# Designing a minibinder against the enterocin A immunity protein

The target is the bacterial enterocin A immunity protein: MKWFAGGSERSVKALELIQNLQNSIEGKSEQKEISQLFQRYQSELESNASSVPFILSRMNVELFEVLTKHKINLSSEQLELLKELQKLSQIRYGY

The starting minibinder is: SNASKILILLIELIFSGMPEEDREEFRKFVKEAEKKGTEDPESLVKGLKRFFKRMAKRVKKAPDDDDKEFIKIVQRFIKILEKLIKN

Folding the sequences together gives this model.
């Protein structure tokens, strides 16, 4: 069961990590673009429209662009959440 | 160096689809990029383009939908990096 439910479980874990990232981005006006970005990719993950590694890869590239454009620094907690998201994306190589 | 950490994570994520025969060379490249940080961004982009060309060459005949989406993701990433360096 858990060997073949990996896609569903990966989507649920990815949504959890993204929600934690969004919750850590409190109330700052310059972070509105980041919140909208997360909402778009959460919706894409919920729809199961494409594979989780590709959804997350697209999200992470767009996030990098936004962070560098606005010179936003992430906390160490936020960086750890991104590392966990990266692990979900790298599972593609394990298959 | 916050930006450097995020960049290294992205590079590892995006190029994680690299074939086994290129992985050792890629790891060495990433390790050197980590040591230098963002001190030589043109060299970083040139190296990433080299690895991208190798990956694209392997998928040029009859690529599946996953291969096509992956190539688009890498192309967008390199384009963003080029824009940031020139500005």
């Amino acid at each position: 069961m858990k060997w073949f439910a990996g896609g569903s479980e990966r989507s649920v874990k990815a949504l959890e990590l993204i929600q934690n990232l969004q919750n850590s981005i409190e109330g700052k006006s310059e972070q509105k673009e980041i919140s909208q970005l997360f909402q778009r990719y959460q919706s894409e993950l919920e729809s199961n429209a494409s594979s989780v590694p590709f959804i997350l890869s697209r999200m992470n590239v767009e996030l990098f662009e936004v962070l560098t454009k606005h010179k936003i620094n992430l906390s160490s907690e936020q960086l750890e959440l991104l590392k966990e998201l990266q692990k979900l994306s790298q599972i593609r190589y394990g298959y | 160096s916050n930006a450097s950490k995020i960049l290294i994570l992205l590079i590892e994520l995006i190029f994680s689809g690299m074939p086994e025969e290129d992985r050792e060379e890629f790891r060495k490249f990433v390790k050197e990029a980590e040591k230098k940080g963002t001190e030589d961004p043109e060299s970083l982009v040139k190296g990433l383009k080299r690895f991208f060309k190798r990956m694209a060459k392997r998928v040029k005949k009859a690529p599946d939908d996953d291969d096509k989406e992956f190539i688009k993701i890498v192309q967008r990433f390199i384009k963003i990096l080029e824009k940031l360096i020139k500005n």

Every structure and outcome here is a model's prediction, untested by experiment.

## Helix 4 and the loop after helix 1

Could Arg76Glu cost the binder some of its grip? Yes, the predicted grip loosens. In the binder's helix 4, Arg76 rests on the target's Val61 and forms salt bridges with Glu62 and Glu65. Glutamate keeps no lasting contact and is probably repelled by these acidic neighbours. The starting design remains the reference, the best design so far.

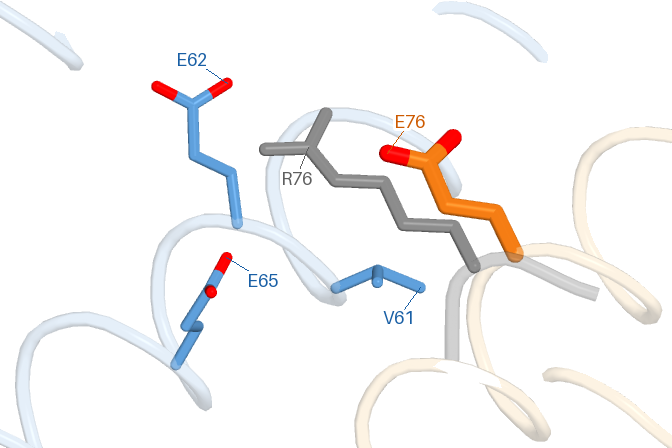
Arg76Glu beside the target's Val61, Glu62 and Glu65, with the old side chain gray, the new one orange and target residues blue. Each close-up shows one of several predicted models, with close polar atoms joined by dashes; the text goes by what most predictions agree on, which may be fewer bonds.

After Gly17Pro, how well does the binder bind? Better than before, the model predicts. Gly17, in the loop after helix 1, only grazes the target's Tyr93, whereas proline lies against Pro53, Phe54 and Ser57. The binder also shifts, and its Ile14 gains a backbone hydrogen bond to the target's Ser57. The ring plausibly adds nonpolar contact while stiffening the loop. This mutant becomes the reference.

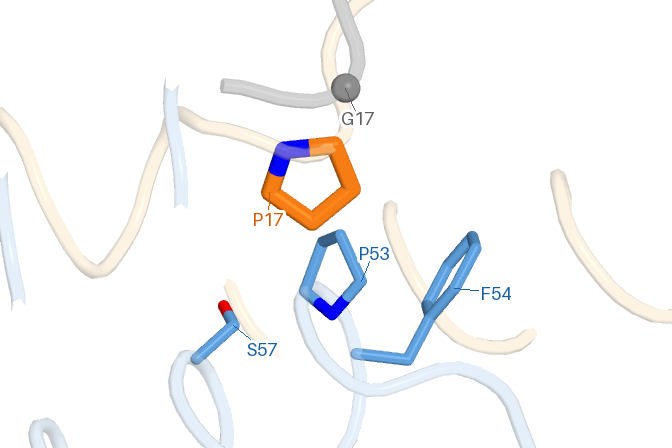
Gly17Pro with the target's Pro53, Phe54 and Ser57, the old binder overlaid on the new pose.

## The two ends of helix 1

Is Ile6Gln worth making? Probably, since a gain in binding is predicted. Like isoleucine, glutamine at this early position in helix 1 touches the target's Leu74 and Leu79, but it also hydrogen-bonds to the backbone of Ile72 and Leu74. The binder's Asn2 gives up its own bond to Leu74. An amide likely suits this target loop, where backbone groups are available as partners. The reference now includes Gln6.

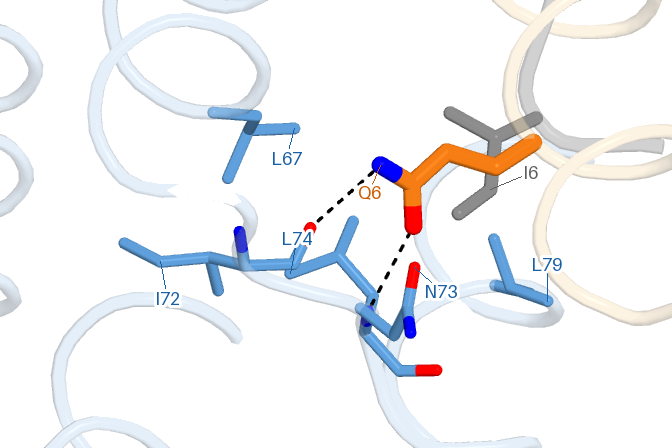
Ile6Gln with the target's Ile72, Asn73, Leu74 and Leu79.

Does Pro17Trp leave binding intact? No, it is predicted to impair it. Tryptophan hydrogen-bonds to the target's Ser57, but trades proline's packing on Pro53, Phe54 and Ser57 for contact with Trp3 and Phe4. The binder's Leu13 also loses the target's Asn60 and Leu85. The large ring seems a poor fit for proline's niche, and Pro17 stays.

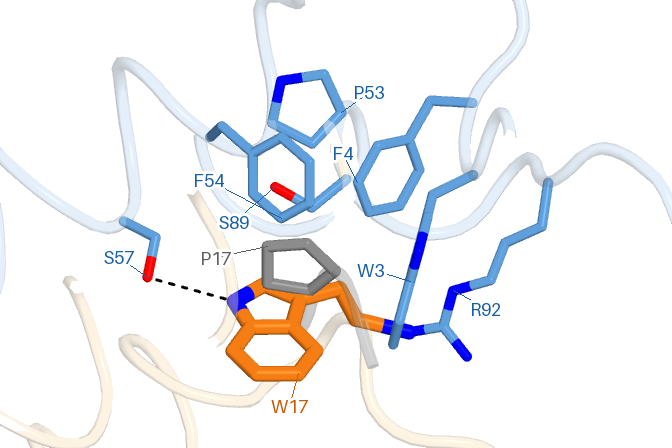
Pro17Trp with the target's Trp3, Phe4, Pro53, Phe54 and Ser57.

## Along the paired helices

Does Arg76Leu strengthen, weaken or preserve binding? It preserves it, by the model's estimate. Leucine gives up the reference's salt bridge to the target's Glu65 but still covers Val61. The bridge therefore looks dispensable, and glutamate's earlier cost more likely came from repulsion or lost packing. With no gain, the reference keeps arginine.

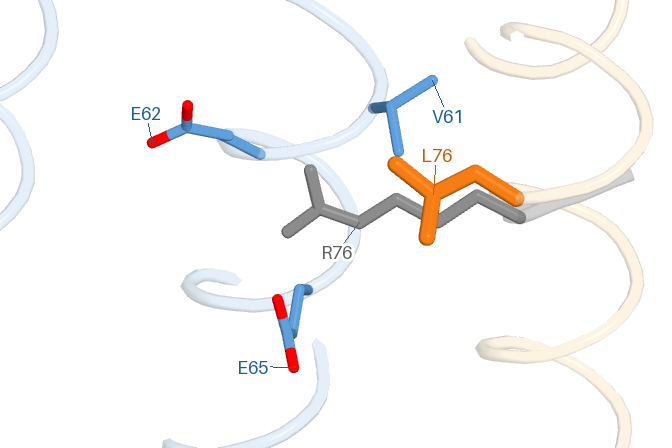
Arg76Leu with the target's Val61, Glu62 and Glu65.

Could Ala3Val loosen the binder's hold? No, the computed hold stays about as before. Near the start of helix 1, alanine just brushes the target's Asn73, and valine finds no consistent partner. The position appears peripheral, and Ala3 stays.

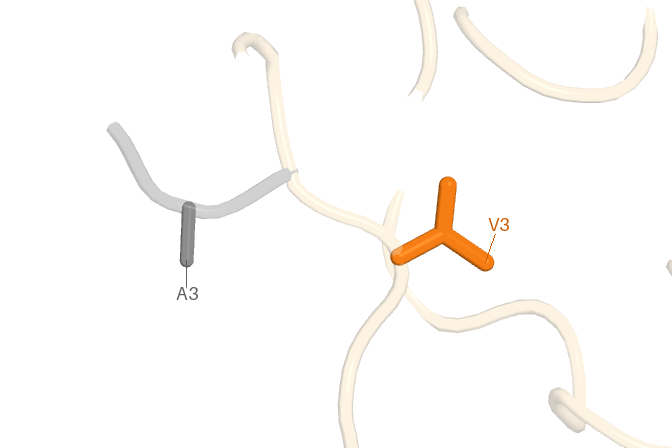
Ala3Val, with the old binder overlaid on the new pose and no target residue near enough to draw.

How does the binder fare after Leu10Met? It is expected to bind about as well as before. In mid-helix 1, methionine keeps leucine's contacts with the target's Asn60 and Phe64 and reaches Leu63 too, while the binder's Leu13 and Leu84 lose some packing. Either nonpolar side chain seems to serve, and the reference is unchanged.

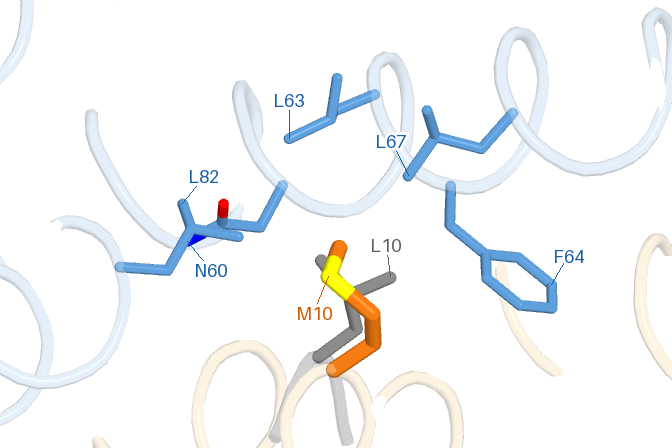
Leu10Met with the target's Asn60, Leu63 and Phe64.

Is there anything to gain from Ile14Leu? Probably not, as binding is predicted to fall. The backbone hydrogen bond from this helix 1 residue to the target's Ser57 survives, but the packing on Asn60 and Val61 disappears. The side chains are equal in size, so shape is the likely issue. Ile14 stays.

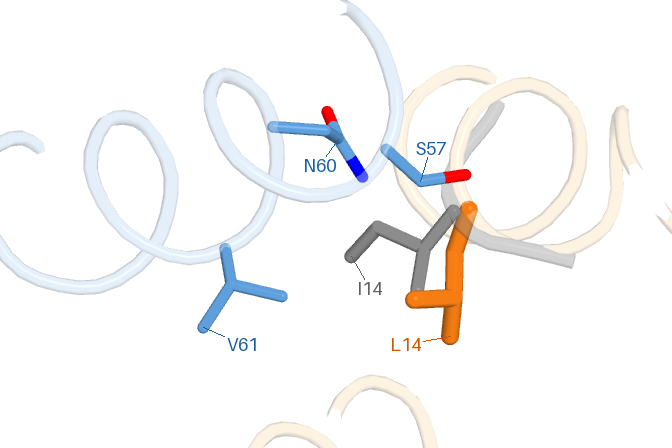
Ile14Leu with the target's Ser57, Asn60 and Val61.

Does binding survive Asn2Gln/Leu10Pro unharmed? No, the predicted loss is large. Gln2 hydrogen-bonds to the backbone of the target's Leu74, which asparagine hardly reaches. Pro10 keeps the target's Phe64 but loses Asn60, and the binder's Gln6 no longer packs against Leu74 or Leu79. Proline lacks the backbone NH a helix needs, making it the likelier culprit, though neither substitution is tested alone. Both are dropped.

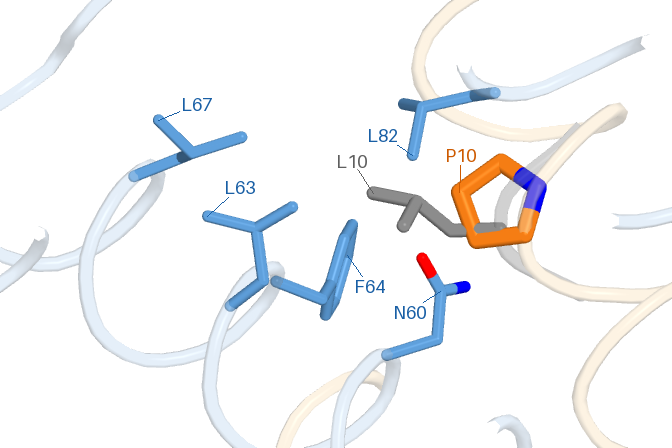
Leu10Pro with the target's Asn60, Leu63 and Phe64.

Would Leu13Arg/Ile80Asn strengthen binding, weaken it or leave it alone? It weakens it greatly, by this estimate. In helix 1, Arg13 retains leucine's contacts with the target's Asn60 and Gln86 but loses Leu82 and Leu85. In helix 4, Asn80 hydrogen-bonds to the target's Glu65 but lacks isoleucine's contact with Phe64. Both give up nonpolar packing, a plausible cost that cannot be divided between them. Neither is kept.

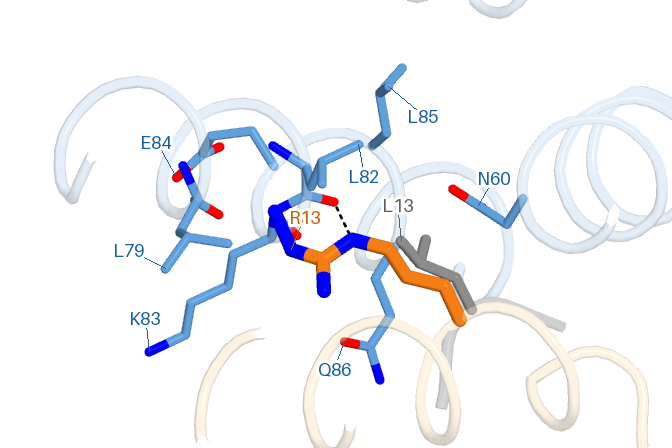
Leu13Arg with the target's Asn60, Leu82, Leu85 and Gln86.

Could Leu13Val/Asp66Glu cost the binder some grip? No, the modelled grip tightens. Val13 also loses the target's Leu82 and Leu85, but it picks up Leu56 and keeps Asn60 and Gln86, while the binder's Leu10 now reaches Leu63 and Leu82. In helix 4, Glu66 leans on the target's Phe54 just as aspartate does. Helix 1 may be seated better, but neither substitution can be credited alone. The double mutant becomes the reference.

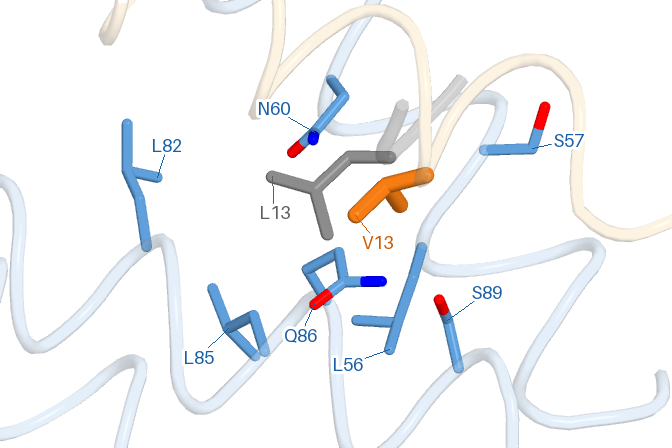
Leu13Val with the target's Leu56, Asn60, Leu82, Leu85 and Gln86.

## Facing the target's last helix

How well does the binder bind after Leu9Thr? Less well, according to the prediction. Both side chains at this helix 1 position touch the target's Leu82 and Lys83, so the contacts do not explain the drop. Threonine's greater polarity or weaker preference for helices might. Leu9 stays.

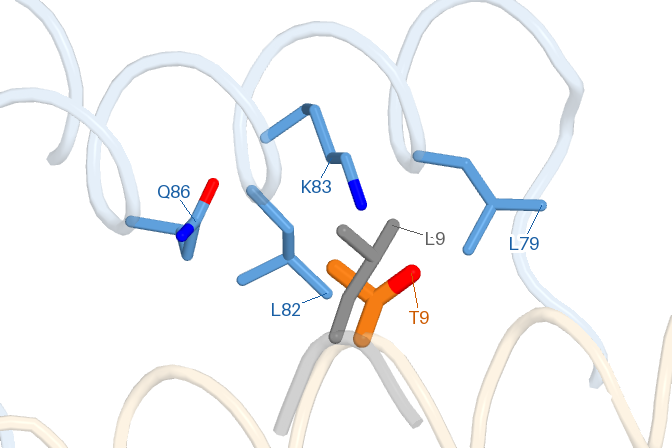
Leu9Thr with the target's Leu79, Leu82, Lys83 and Gln86.

Is Leu9Gln worth it? Probably not, as binding is predicted to fall sharply. Glutamine leaves the target's Leu82 and Lys83 and rests on Leu79 instead. Since glutamine is comfortable in helices, the simplest inference from both mutants is that this site prefers a nonpolar side chain. The reference again keeps leucine.

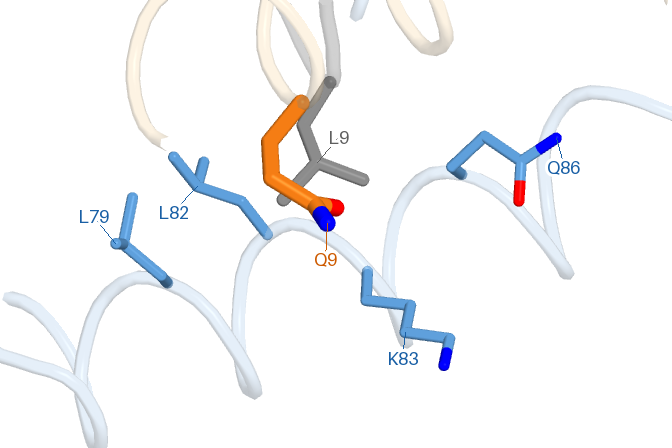
Leu9Gln with the target's Leu79, Leu82 and Lys83.

## The aromatic residues of helix 4

Does Phe70Tyr/Phe77Leu leave binding intact? No, the model predicts severe impairment. Tyr70 only skims the target's Phe54, which Phe70 packs against, and Leu77 keeps the target's Phe64 but loses Val61. Helix 1 rearranges its contacts too, with the binder's Leu9 and Leu10 both leaving the target's Leu82. The phenylalanines may help position the helices together, although their separate roles are unresolved. Both are retained.

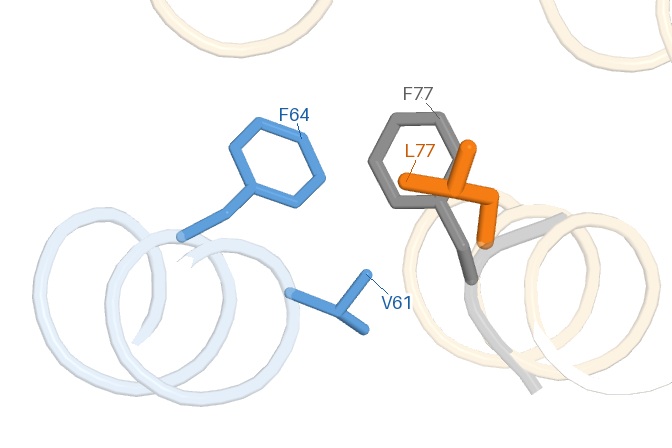
Phe77Leu with the target's Val61 and Phe64.

## The contact face and edge of helix 1

Does Glu12Tyr strengthen, weaken or preserve binding? The estimate is that it preserves it. Glutamate and tyrosine both lie against the target's Gln86, suggesting that neither the charge nor the ring matters much here. Glu12 stays.

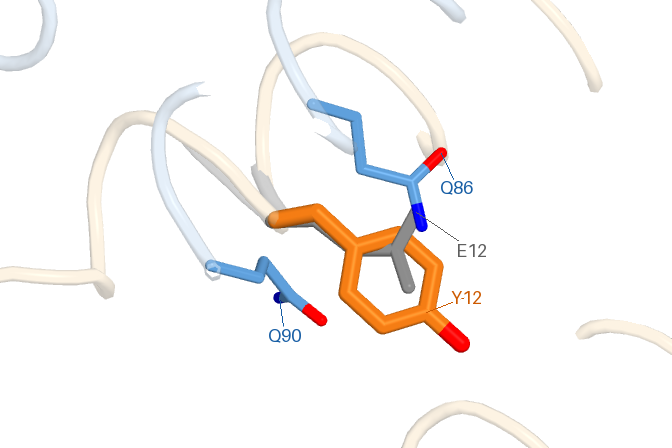
Glu12Tyr with the target's Gln86 and Gln90.

Could Ile14Val weaken the binder's hold? Yes, the predicted hold loosens. Valine keeps the backbone hydrogen bond to the target's Ser57 and still touches Asn60 and Val61, so the contacts offer no explanation. Taken with the leucine mutant, this suggests that the site favors both the length and the branching of isoleucine, which is kept.

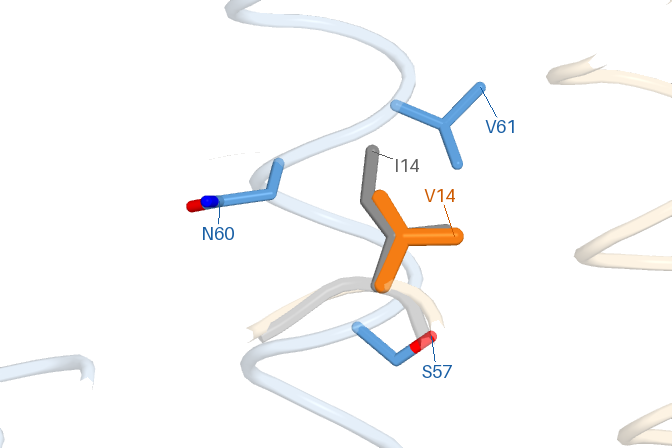
Ile14Val with the target's Ser57, Asn60 and Val61.

After Asn2Arg/Glu12Asn, how well does the binder bind? About as well as before, the model suggests. Arg2 keeps the contact with the target's Leu79 and adds a hydrogen bond to the Leu74 backbone. Asn12 stays against the target's Gln86 and now hydrogen-bonds to it. At the interface's edge, such bonds may simply replace bonds to water. The reference stands.

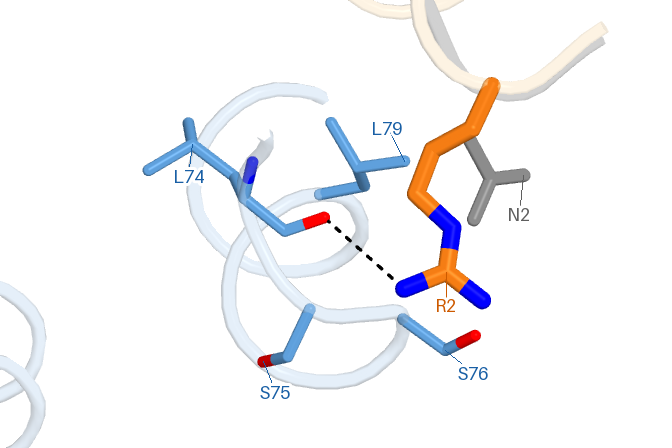
Asn2Arg with the target's Leu74, Ser76 and Leu79.

## What the target wants from a binder

The best design overall carries Ile6Gln/Leu13Val/Gly17Pro/Asp66Glu. It is predicted to bind far better than the starting design, and its interface is modelled with confidence.

Its sequence is: SNASKQLILLIEVIFSPMPEEDREEFRKFVKEAEKKGTEDPESLVKGLKRFFKRMAKRVKKAPDDEDKEFIKIVQRFIKILEKLIKN

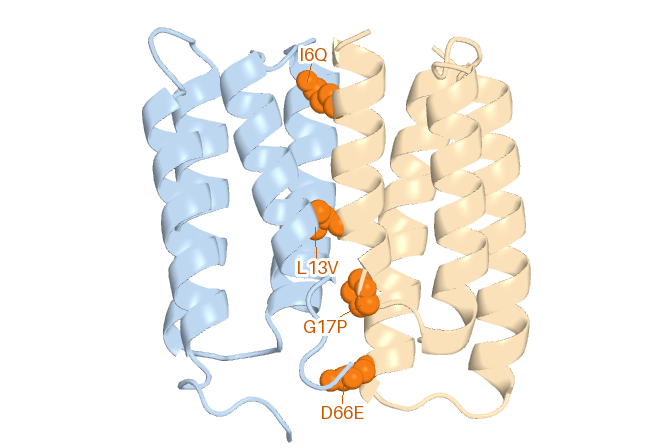
The final complex, with the target pale blue, the binder pale orange and side chains that differ from the start as orange spheres.

The predictions favor a largely nonpolar face spread across binder helices 1 and 4. The binder's Leu7, Leu10, Phe77, Ile80, Leu81 and Leu84 gather around the target's Phe64, and its Phe70 meets Phe54. Position 9 does best with leucine, position 14 with isoleucine, and position 10 with leucine or methionine. Val13 and Glu66 are favored as a pair. At the ends of helix 1, the model prefers Gln6 for the backbone of the target's Ile72 and Leu74, and compact Pro17 for the patch around Pro53 and Phe54.

Binder positions 2, 3 and 12 appear tolerant, and position 76 accepts arginine or leucine. The predictions argue against an acid at 76, tryptophan at 17, polar residues at 9, and even close relatives of isoleucine at 14. On the evidence of double mutants only, they also discourage proline within helix 1, polar replacements at 13 and 80, and altering Phe70 and Phe77 together.